Side-chain changes in a nanobody against holo-[acyl-carrier-protein] synthase

The starting design is a nanobody (VHH) of 117 residues, modelled with its binding loops and part of its framework against a loop and the adjoining helix of holo-[acyl-carrier-protein] synthase from Solidesulfovibrio magneticus. All structures and effects described here come from computation, not from experiment.

Target sequence: MIRGLGIDVVELDRIEAALIRFGDRFLARILTPAERAALPPIPLTRTAGLFAAKEAAAKALGTGFAQGVAFHTLEILSDAAGRPALTLHGPALARAEALGATSWHVSISHSRDTAAAVVVLEG

Starting design: QLQLVESGGGLVQAGGSLRLSCTASGSVSEMGWFRQGPGKEREFVASIRVASGSTYYVDSVKGRFTISRDNAKNTLYLQMNSLKSEDTAVYYCAAITYSNPNRYGHWGKGTRVTVSS

The two are predicted to dock like this:
């Protein structure tokens, strides 16, 4: 049974502007240490995809970035097959449990000027 | 069976401090505190990941509560400062194990905290 669903689309220009203006502070604000360590040398597209995925996750949880759900509570790293895998920490995990979710999925895609992500909670 | 044993609750005046403890009987990957106030649903308060030491807090306690862990003793702490009447609740220790990482599957019996105005 679907317990939550979220989608988000973000313009790469918006992420690029944040990277130019704030640099590492922007990355530290939205990414966990493990996510930052896994970034490619040119991080724009990957950062935009992660940003969209975290927005989508917050929407799927039904809270947005409230009730303790924050960028660092939503962690997306590659699994063994190289696909994005979502891990929920602390208040995000607690919220997913309150919704009756037992597993979740994320998919990330991009075009030349946008990134998009979808998150499904099931249980 | 993993057991979680809390202690440290009590009666305290507003503005005061308390320290809660929770000892786990076995291996855990993350530990945290939840609370349930009178007539309210149980809510997340704070948690800590054992391996990385990363901590998470609900907004209403940031700057006032500090979660920490003594790994050698397998013991979780919650230092609660600048207590307010709205912090009155039964506080529960909860844990995530490596074998079931997608839920808080283990819970203590709770310890009562009462903050008088």

Residues are numbered sequentially along each chain, not by an antibody scheme. The site centres on the target's loop residues His89 and Gly90 and the helix that follows, which carries Pro91, Leu93, Ala94 and Glu97. The binder meets the loop with Glu30 of CDR1, Arg49 of CDR2 and Tyr56 just beyond it. Its framework residues Phe34 and Phe44 cover target Ala94, with Phe44 also reaching Gly90 and Pro91. CDR3 lies along the helix and extends to target Trp104 on a nearby strand.

Y104F removes the hydroxyl from binder Tyr104 in CDR3, which rests on target Leu93, Ala94 and Glu97 and hydrogen-bonds to Glu97 through its backbone. In this mutant, predicted recognition of the target is improved over the starting design. Phe104 keeps the backbone bond and the packing on Leu93 and Glu97. A plain ring probably suits this largely nonpolar face of the helix, with no hydroxyl to strip of water. The mutant becomes the current lead.

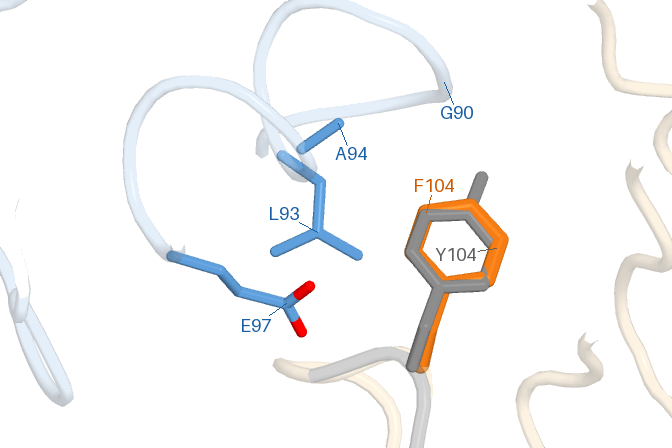
Y104F beside target Gly90, Leu93, Ala94 and Glu97, with the old side chain in gray, the new one in orange and target residues in blue. Each close-up shows one of several predicted models, with close polar atoms joined by dashes; the description keeps to bonds found in a majority of the models.

Y56L puts leucine in place of binder Tyr56, whose ring lies against target His72, Thr73, His89, Gly90 and Pro91. After this change, the binder is predicted to hold the target far more loosely than the current lead does. No reliable bound arrangement emerges. Leucine is hydrophobic but shorter and branched, and it probably cannot span these two stretches of the target as the flat ring does. Tyr56 stays.

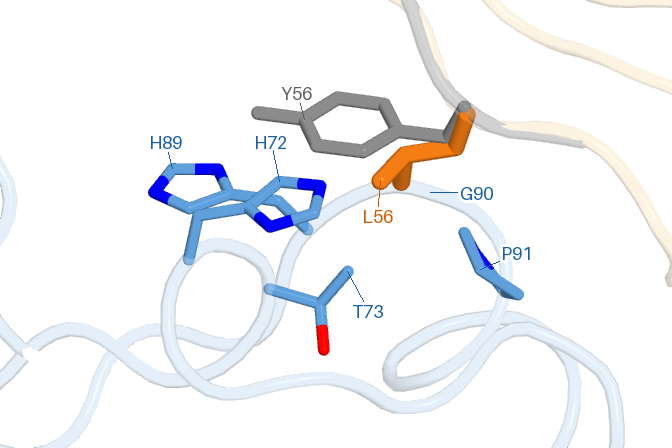
Y56L laid onto the earlier design's pose, with target His72, Thr73, His89, Gly90 and Pro91.

I96V trims one carbon from binder Ile96, a CDR3 residue in contact with target Leu93. It would seem that the change leaves predicted affinity higher. Val96 only grazes Leu93, but its neighbours adjust. Binder Asn102 gains a hydrogen bond to the backbone of target Thr102, binder Arg103 forms a salt bridge with target Glu97, and binder Phe104 shifts its packing from Glu97 to Ala94. The smaller side chain may let CDR3 settle more comfortably. The change is carried forward along with Y104F.

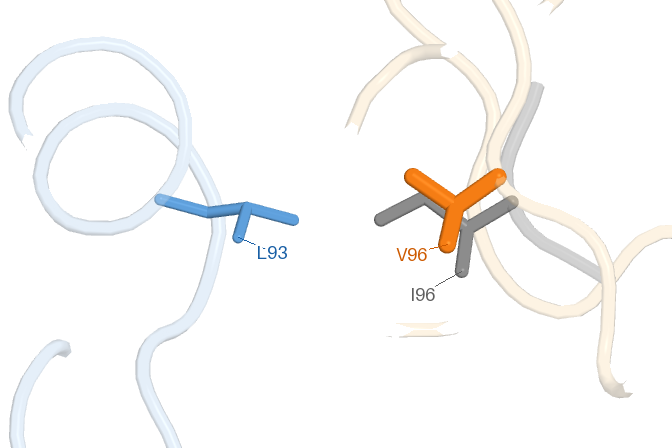
I96V beside target Leu93.

V96A shortens the same binder side chain further, from a valine that only brushes target Leu93. This change greatly weakens predicted affinity relative to the current lead, and the model can no longer place the binder with confidence. So light a contact hardly explains the loss. The branched side chain may instead support the shape of CDR3 in a way that alanine cannot. Val96 is kept.

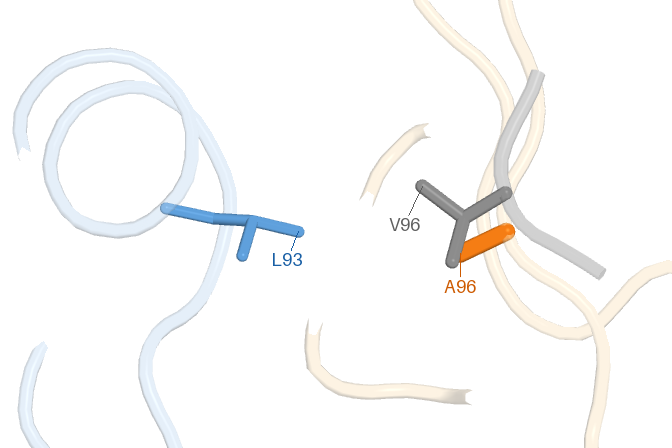
V96A beside target Leu93.

F104K puts a lysine where the ring of binder Phe104 covers target Gly90, Leu93 and Ala94, with its backbone bonded to Glu97. The computed verdict is a large loss against the current lead. The mutant has no well-defined position on the target. Although lysine could in principle pair with Glu97, a flexible, charged chain is probably a poor cover for the nonpolar patch beside it. Phe104 stays.

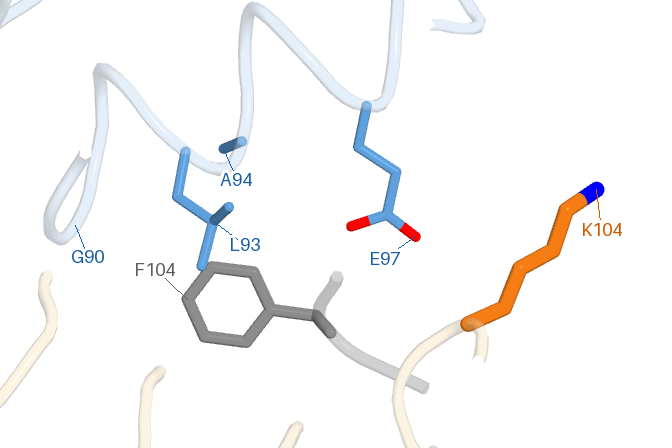
F104K laid onto the earlier design's pose, with target Gly90, Leu93, Ala94 and Glu97.

Y56N exchanges binder Tyr56, now lying on target Thr73, His89, Gly90 and Pro91, for a small amide. The change is predicted to render the binder far less potent at binding than the current lead. No dependable model of the complex results. Asparagine can form hydrogen bonds, but these apparently do not replace the broad surface of the ring, and the change is dropped.

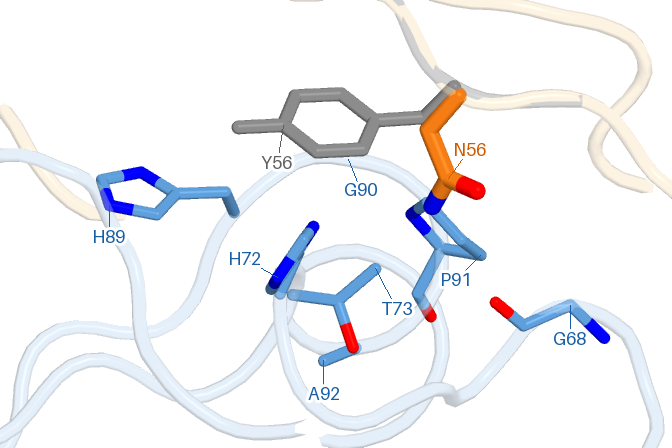
Y56N laid onto the earlier design's pose, with target residues including His72, Thr73, His89 and Pro91.

R49S cuts back binder Arg49, which leans on target His89 and hydrogen-bonds to it. The salt bridge it makes with target Glu75 in the starting design is absent from the current lead. In the R49S mutant, modelled recognition of the target is improved. Ser49 makes no lasting contact of its own, but binder Glu30 gains a hydrogen bond to His89, and binder Phe104 moves its packing from Ala94 back to Glu97. Removing the long arginine plausibly frees the histidine to pair with the glutamate. R49S joins Y104F and I96V in the current lead.

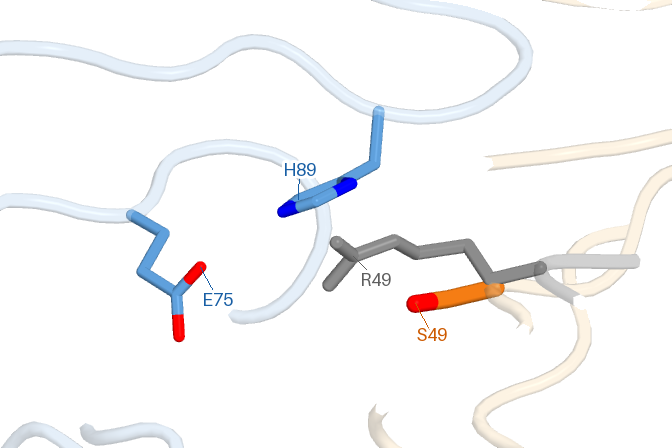
R49S beside target Glu75 and His89.

N102Q lengthens binder Asn102 in CDR3, which hydrogen-bonds to the backbone of target Thr102 and sits against target Trp104. After the change, the binder is expected to hold on more loosely than the current lead does. Gln102 still touches the tryptophan but loses the hydrogen bond. The extra methylene probably carries the amide past its partner, so Asn102 is retained.

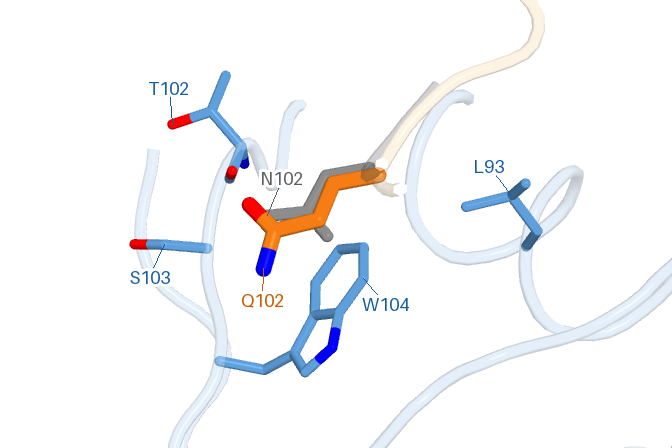
N102Q with target Leu93, Thr102, Ser103 and Trp104.

Y56L is tried again, now in a binder carrying Val96 and Ser49, where Tyr56 contacts target Thr73, His89, Gly90 and Pro91. It would seem to leave predicted affinity far below that of the current lead. Once more the binder finds no convincing placement. The same result in two backgrounds suggests that hydrophobicity alone is not enough here, and the tyrosine stays.

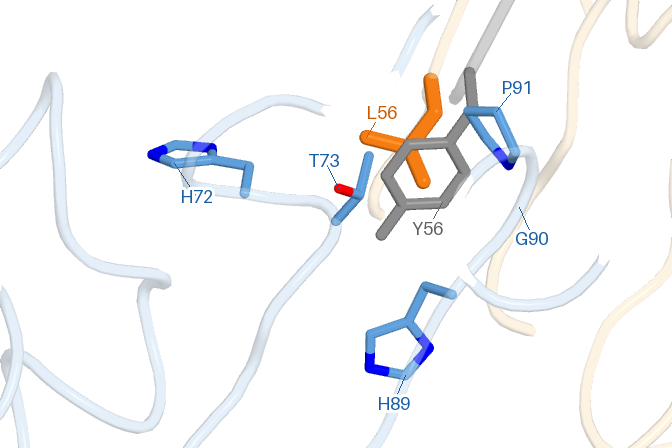
Y56L with target His72, Thr73, His89, Gly90 and Pro91.

R103G removes the side chain of binder Arg103 in CDR3, which in the current lead lies against target Glu97 without the earlier salt bridge. The change weakens computed affinity for the target. Gly103 makes only glancing contact with target Leu93 and Glu97. Lost packing, the loss of a positive charge near the glutamate and a more flexible loop could each contribute. The change is not kept.

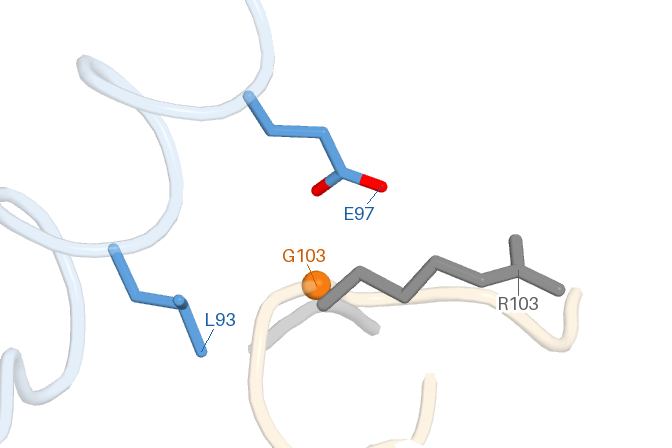
R103G beside target Leu93 and Glu97.

S47D places an acid on the strand leading into CDR2, where binder Ser47 just reaches target Gly90. The predicted verdict is a large loss against the current lead, and the bound arrangement becomes uncertain. The serine faces the target loop at close range, where there is probably too little room for a carboxylate and the water it needs. Ser47 stays.

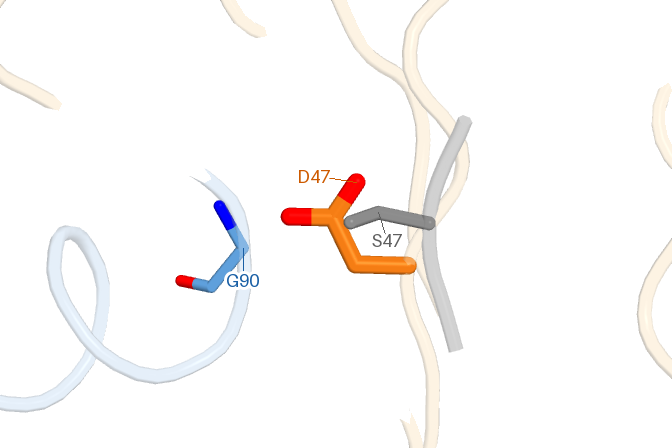
S47D beside target Gly90.

Y56D substitutes a short acid for the ring of binder Tyr56 over target Thr73, His89, Gly90 and Pro91. In the prediction, this renders the binder much less potent at binding than the current lead. No trustworthy contacts can be read from the model. Aspartate gives up the ring's surface, as asparagine does, and its charge may also be costly to bury. The current lead is unchanged.

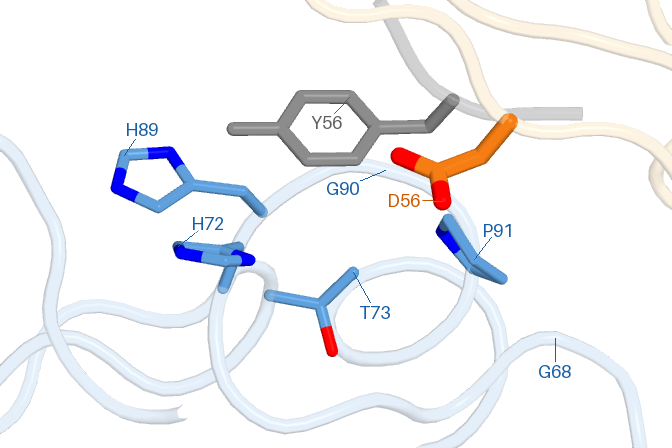
Y56D with target Gly68, His72, Thr73, His89, Gly90 and Pro91.

E30F puts an aromatic ring in place of binder Glu30, which rests against target His89 and hydrogen-bonds both to it and to the backbone of Gly90. In this mutant, predicted recognition is far poorer than in the current lead. The binder has no clear seat on the target. Phenylalanine can make neither hydrogen bond, and its bulk may crowd the loop. Glu30 is kept.

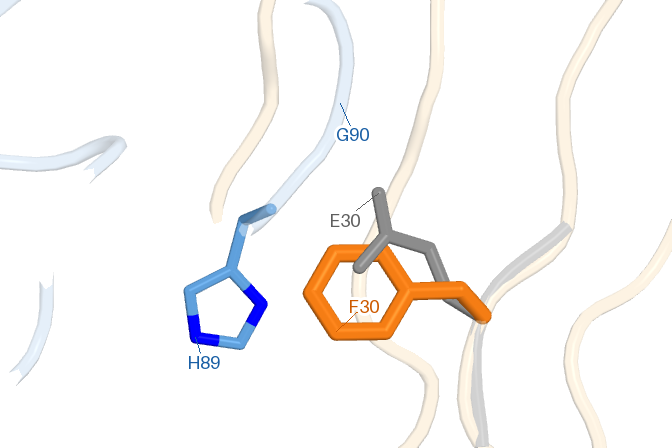
E30F laid onto the earlier design's pose, with target His89 and Gly90.

N102T brings a branched, hydroxyl-bearing side chain to the place where binder Asn102 bonds to the backbone of target Thr102 and touches target Trp104. After this change, the modelled grip on the target is looser than that of the current lead. The new threonine keeps both interactions, so the contacts do not explain the result. Asparagine may simply make them with better geometry, and it stays.

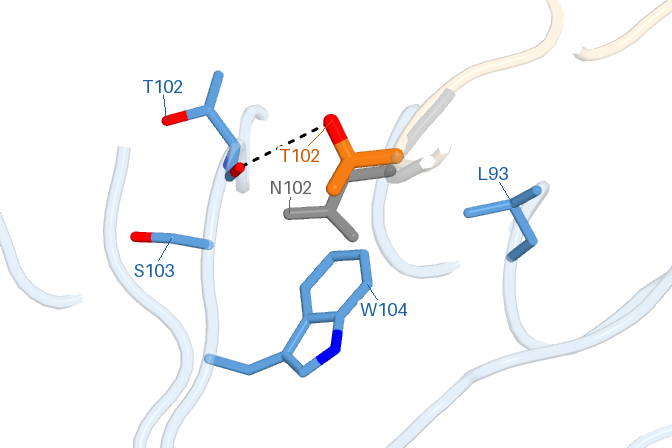
N102T with target Leu93, Thr102, Ser103 and Trp104.

Y56S leaves only a small hydroxyl side chain where binder Tyr56 covers target Thr73, His89, Gly90 and Pro91. It appears to leave predicted affinity lower than in the current lead. Ser56 still touches Pro91 and forms a hydrogen bond to target His72. The backbone of binder Thr55 also bonds to His72, and binder Phe104 regains contact with target Ala94. These new contacts may explain why serine costs less than leucine, asparagine or aspartate, but the tyrosine is retained.

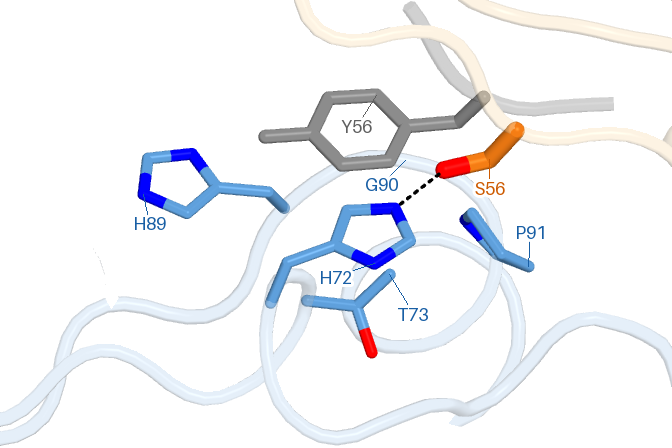
Y56S with target His72, Thr73, His89, Gly90 and Pro91.

R103Y swaps binder Arg103, lying along target Glu97, for a tyrosine. The change sharply weakens predicted affinity compared with the current lead. Tyr103 still rests on Glu97, so the contacts alone do not account for the drop. Both glycine and tyrosine remove the positive charge, and the larger penalty here hints that a rigid ring also fits poorly. Arg103 stays.

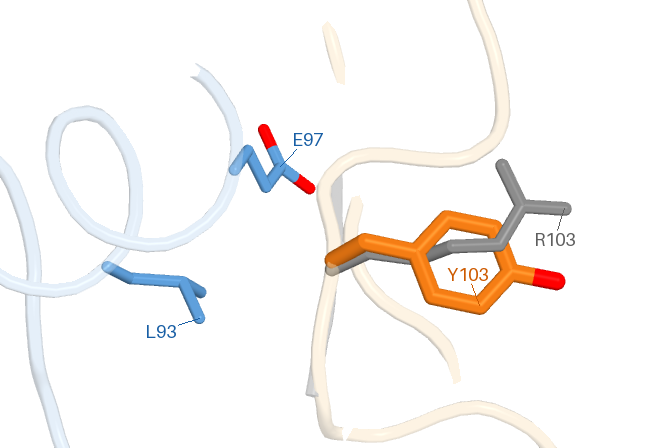
R103Y beside target Leu93 and Glu97.

E30A reduces binder Glu30 to a methyl side chain, taking away the carboxylate at target His89 and Gly90. The computed verdict is a large loss against the current lead. Ala30 has no consistent contact with the target. Since a small nonpolar residue fares badly here just as a large one does, the missing hydrogen bonds are the likely common cause. The change is dropped.

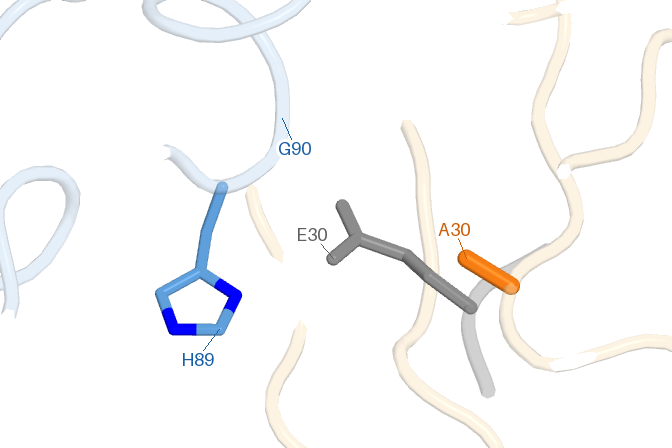
E30A beside target His89 and Gly90.

S47Y introduces a large ring at binder Ser47, which lightly touches target Gly90. This is expected to render the binder far less potent at binding than the current lead. The model yields no settled complex. Together with the aspartate result, this suggests that space is tight at this position, whether the larger side chain is charged or neutral. Ser47 is kept.

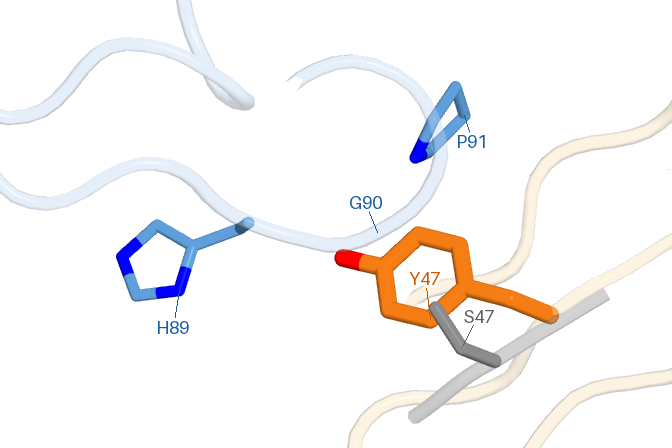
S47Y with target His89, Gly90 and Pro91.

N102E puts a longer, acidic side chain where binder Asn102 meets target Trp104 and the backbone of target Thr102. In this mutant, predicted recognition is far poorer than in the current lead, and the binder cannot be placed reliably. Glutamate is about the size of glutamine but fares worse, which points to its carboxylate. That group cannot donate a hydrogen bond and may be repelled by target Glu97. Asn102 stays.

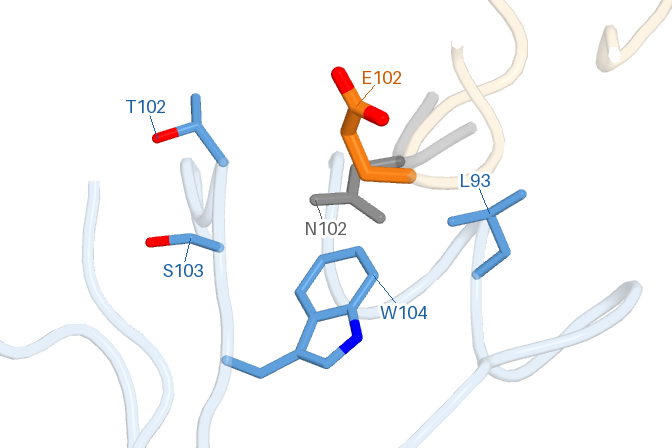
N102E with target Leu93, Thr102, Ser103 and Trp104.

The best design overall carries R49S, I96V and Y104F. It is predicted to bind far better than the starting design, with moderate confidence in the modelled interface.

Final design: QLQLVESGGGLVQAGGSLRLSCTASGSVSEMGWFRQGPGKEREFVASISVASGSTYYVDSVKGRFTISRDNAKNTLYLQMNSLKSEDTAVYYCAAVTYSNPNRFGHWGKGTRVTVSS

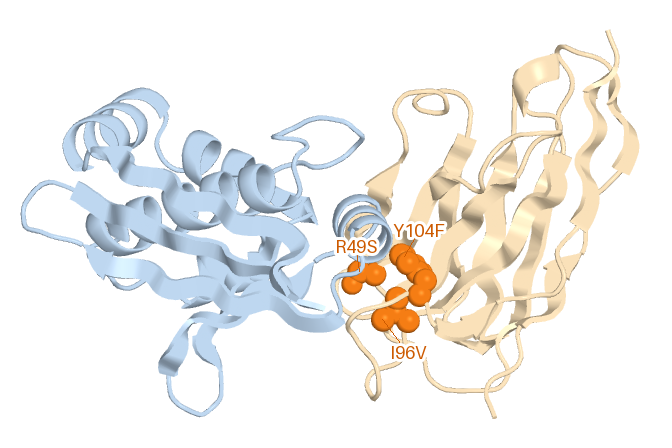
The whole final complex, with the target in pale blue, the binder in pale orange and the side chains that differ from the start as orange spheres.

The predictions favor a binder that covers the target's loop and helix with aromatic rings and adds well-placed polar contacts on either side. Binder Tyr56 spans target Thr73, His89, Gly90 and Pro91, and no replacement tried matches it. A plain phenylalanine at binder position 104 suits the helix face around target Leu93. Binder Phe34 and Phe44 cover target Ala94, though neither is tested by a change. Among the binder's polar positions, the predictions favor glutamate at 30 for target His89 and the Gly90 backbone, asparagine at 102 for the target strand at Thr102 and Trp104, and arginine at 103 beside target Glu97.

Next to these contacts, the predictions favor modest side chains on the binder: serine at 47 and 49, and valine at 96. The gains at 49 and 96 seem to come from letting neighbouring residues engage the target. The changes to avoid are loss of the ring at 56, lysine at 104, added bulk or charge at 47, alanine at 96, nonpolar residues at 30, glycine or tyrosine at 103, and a longer, branched or especially acidic side chain at 102.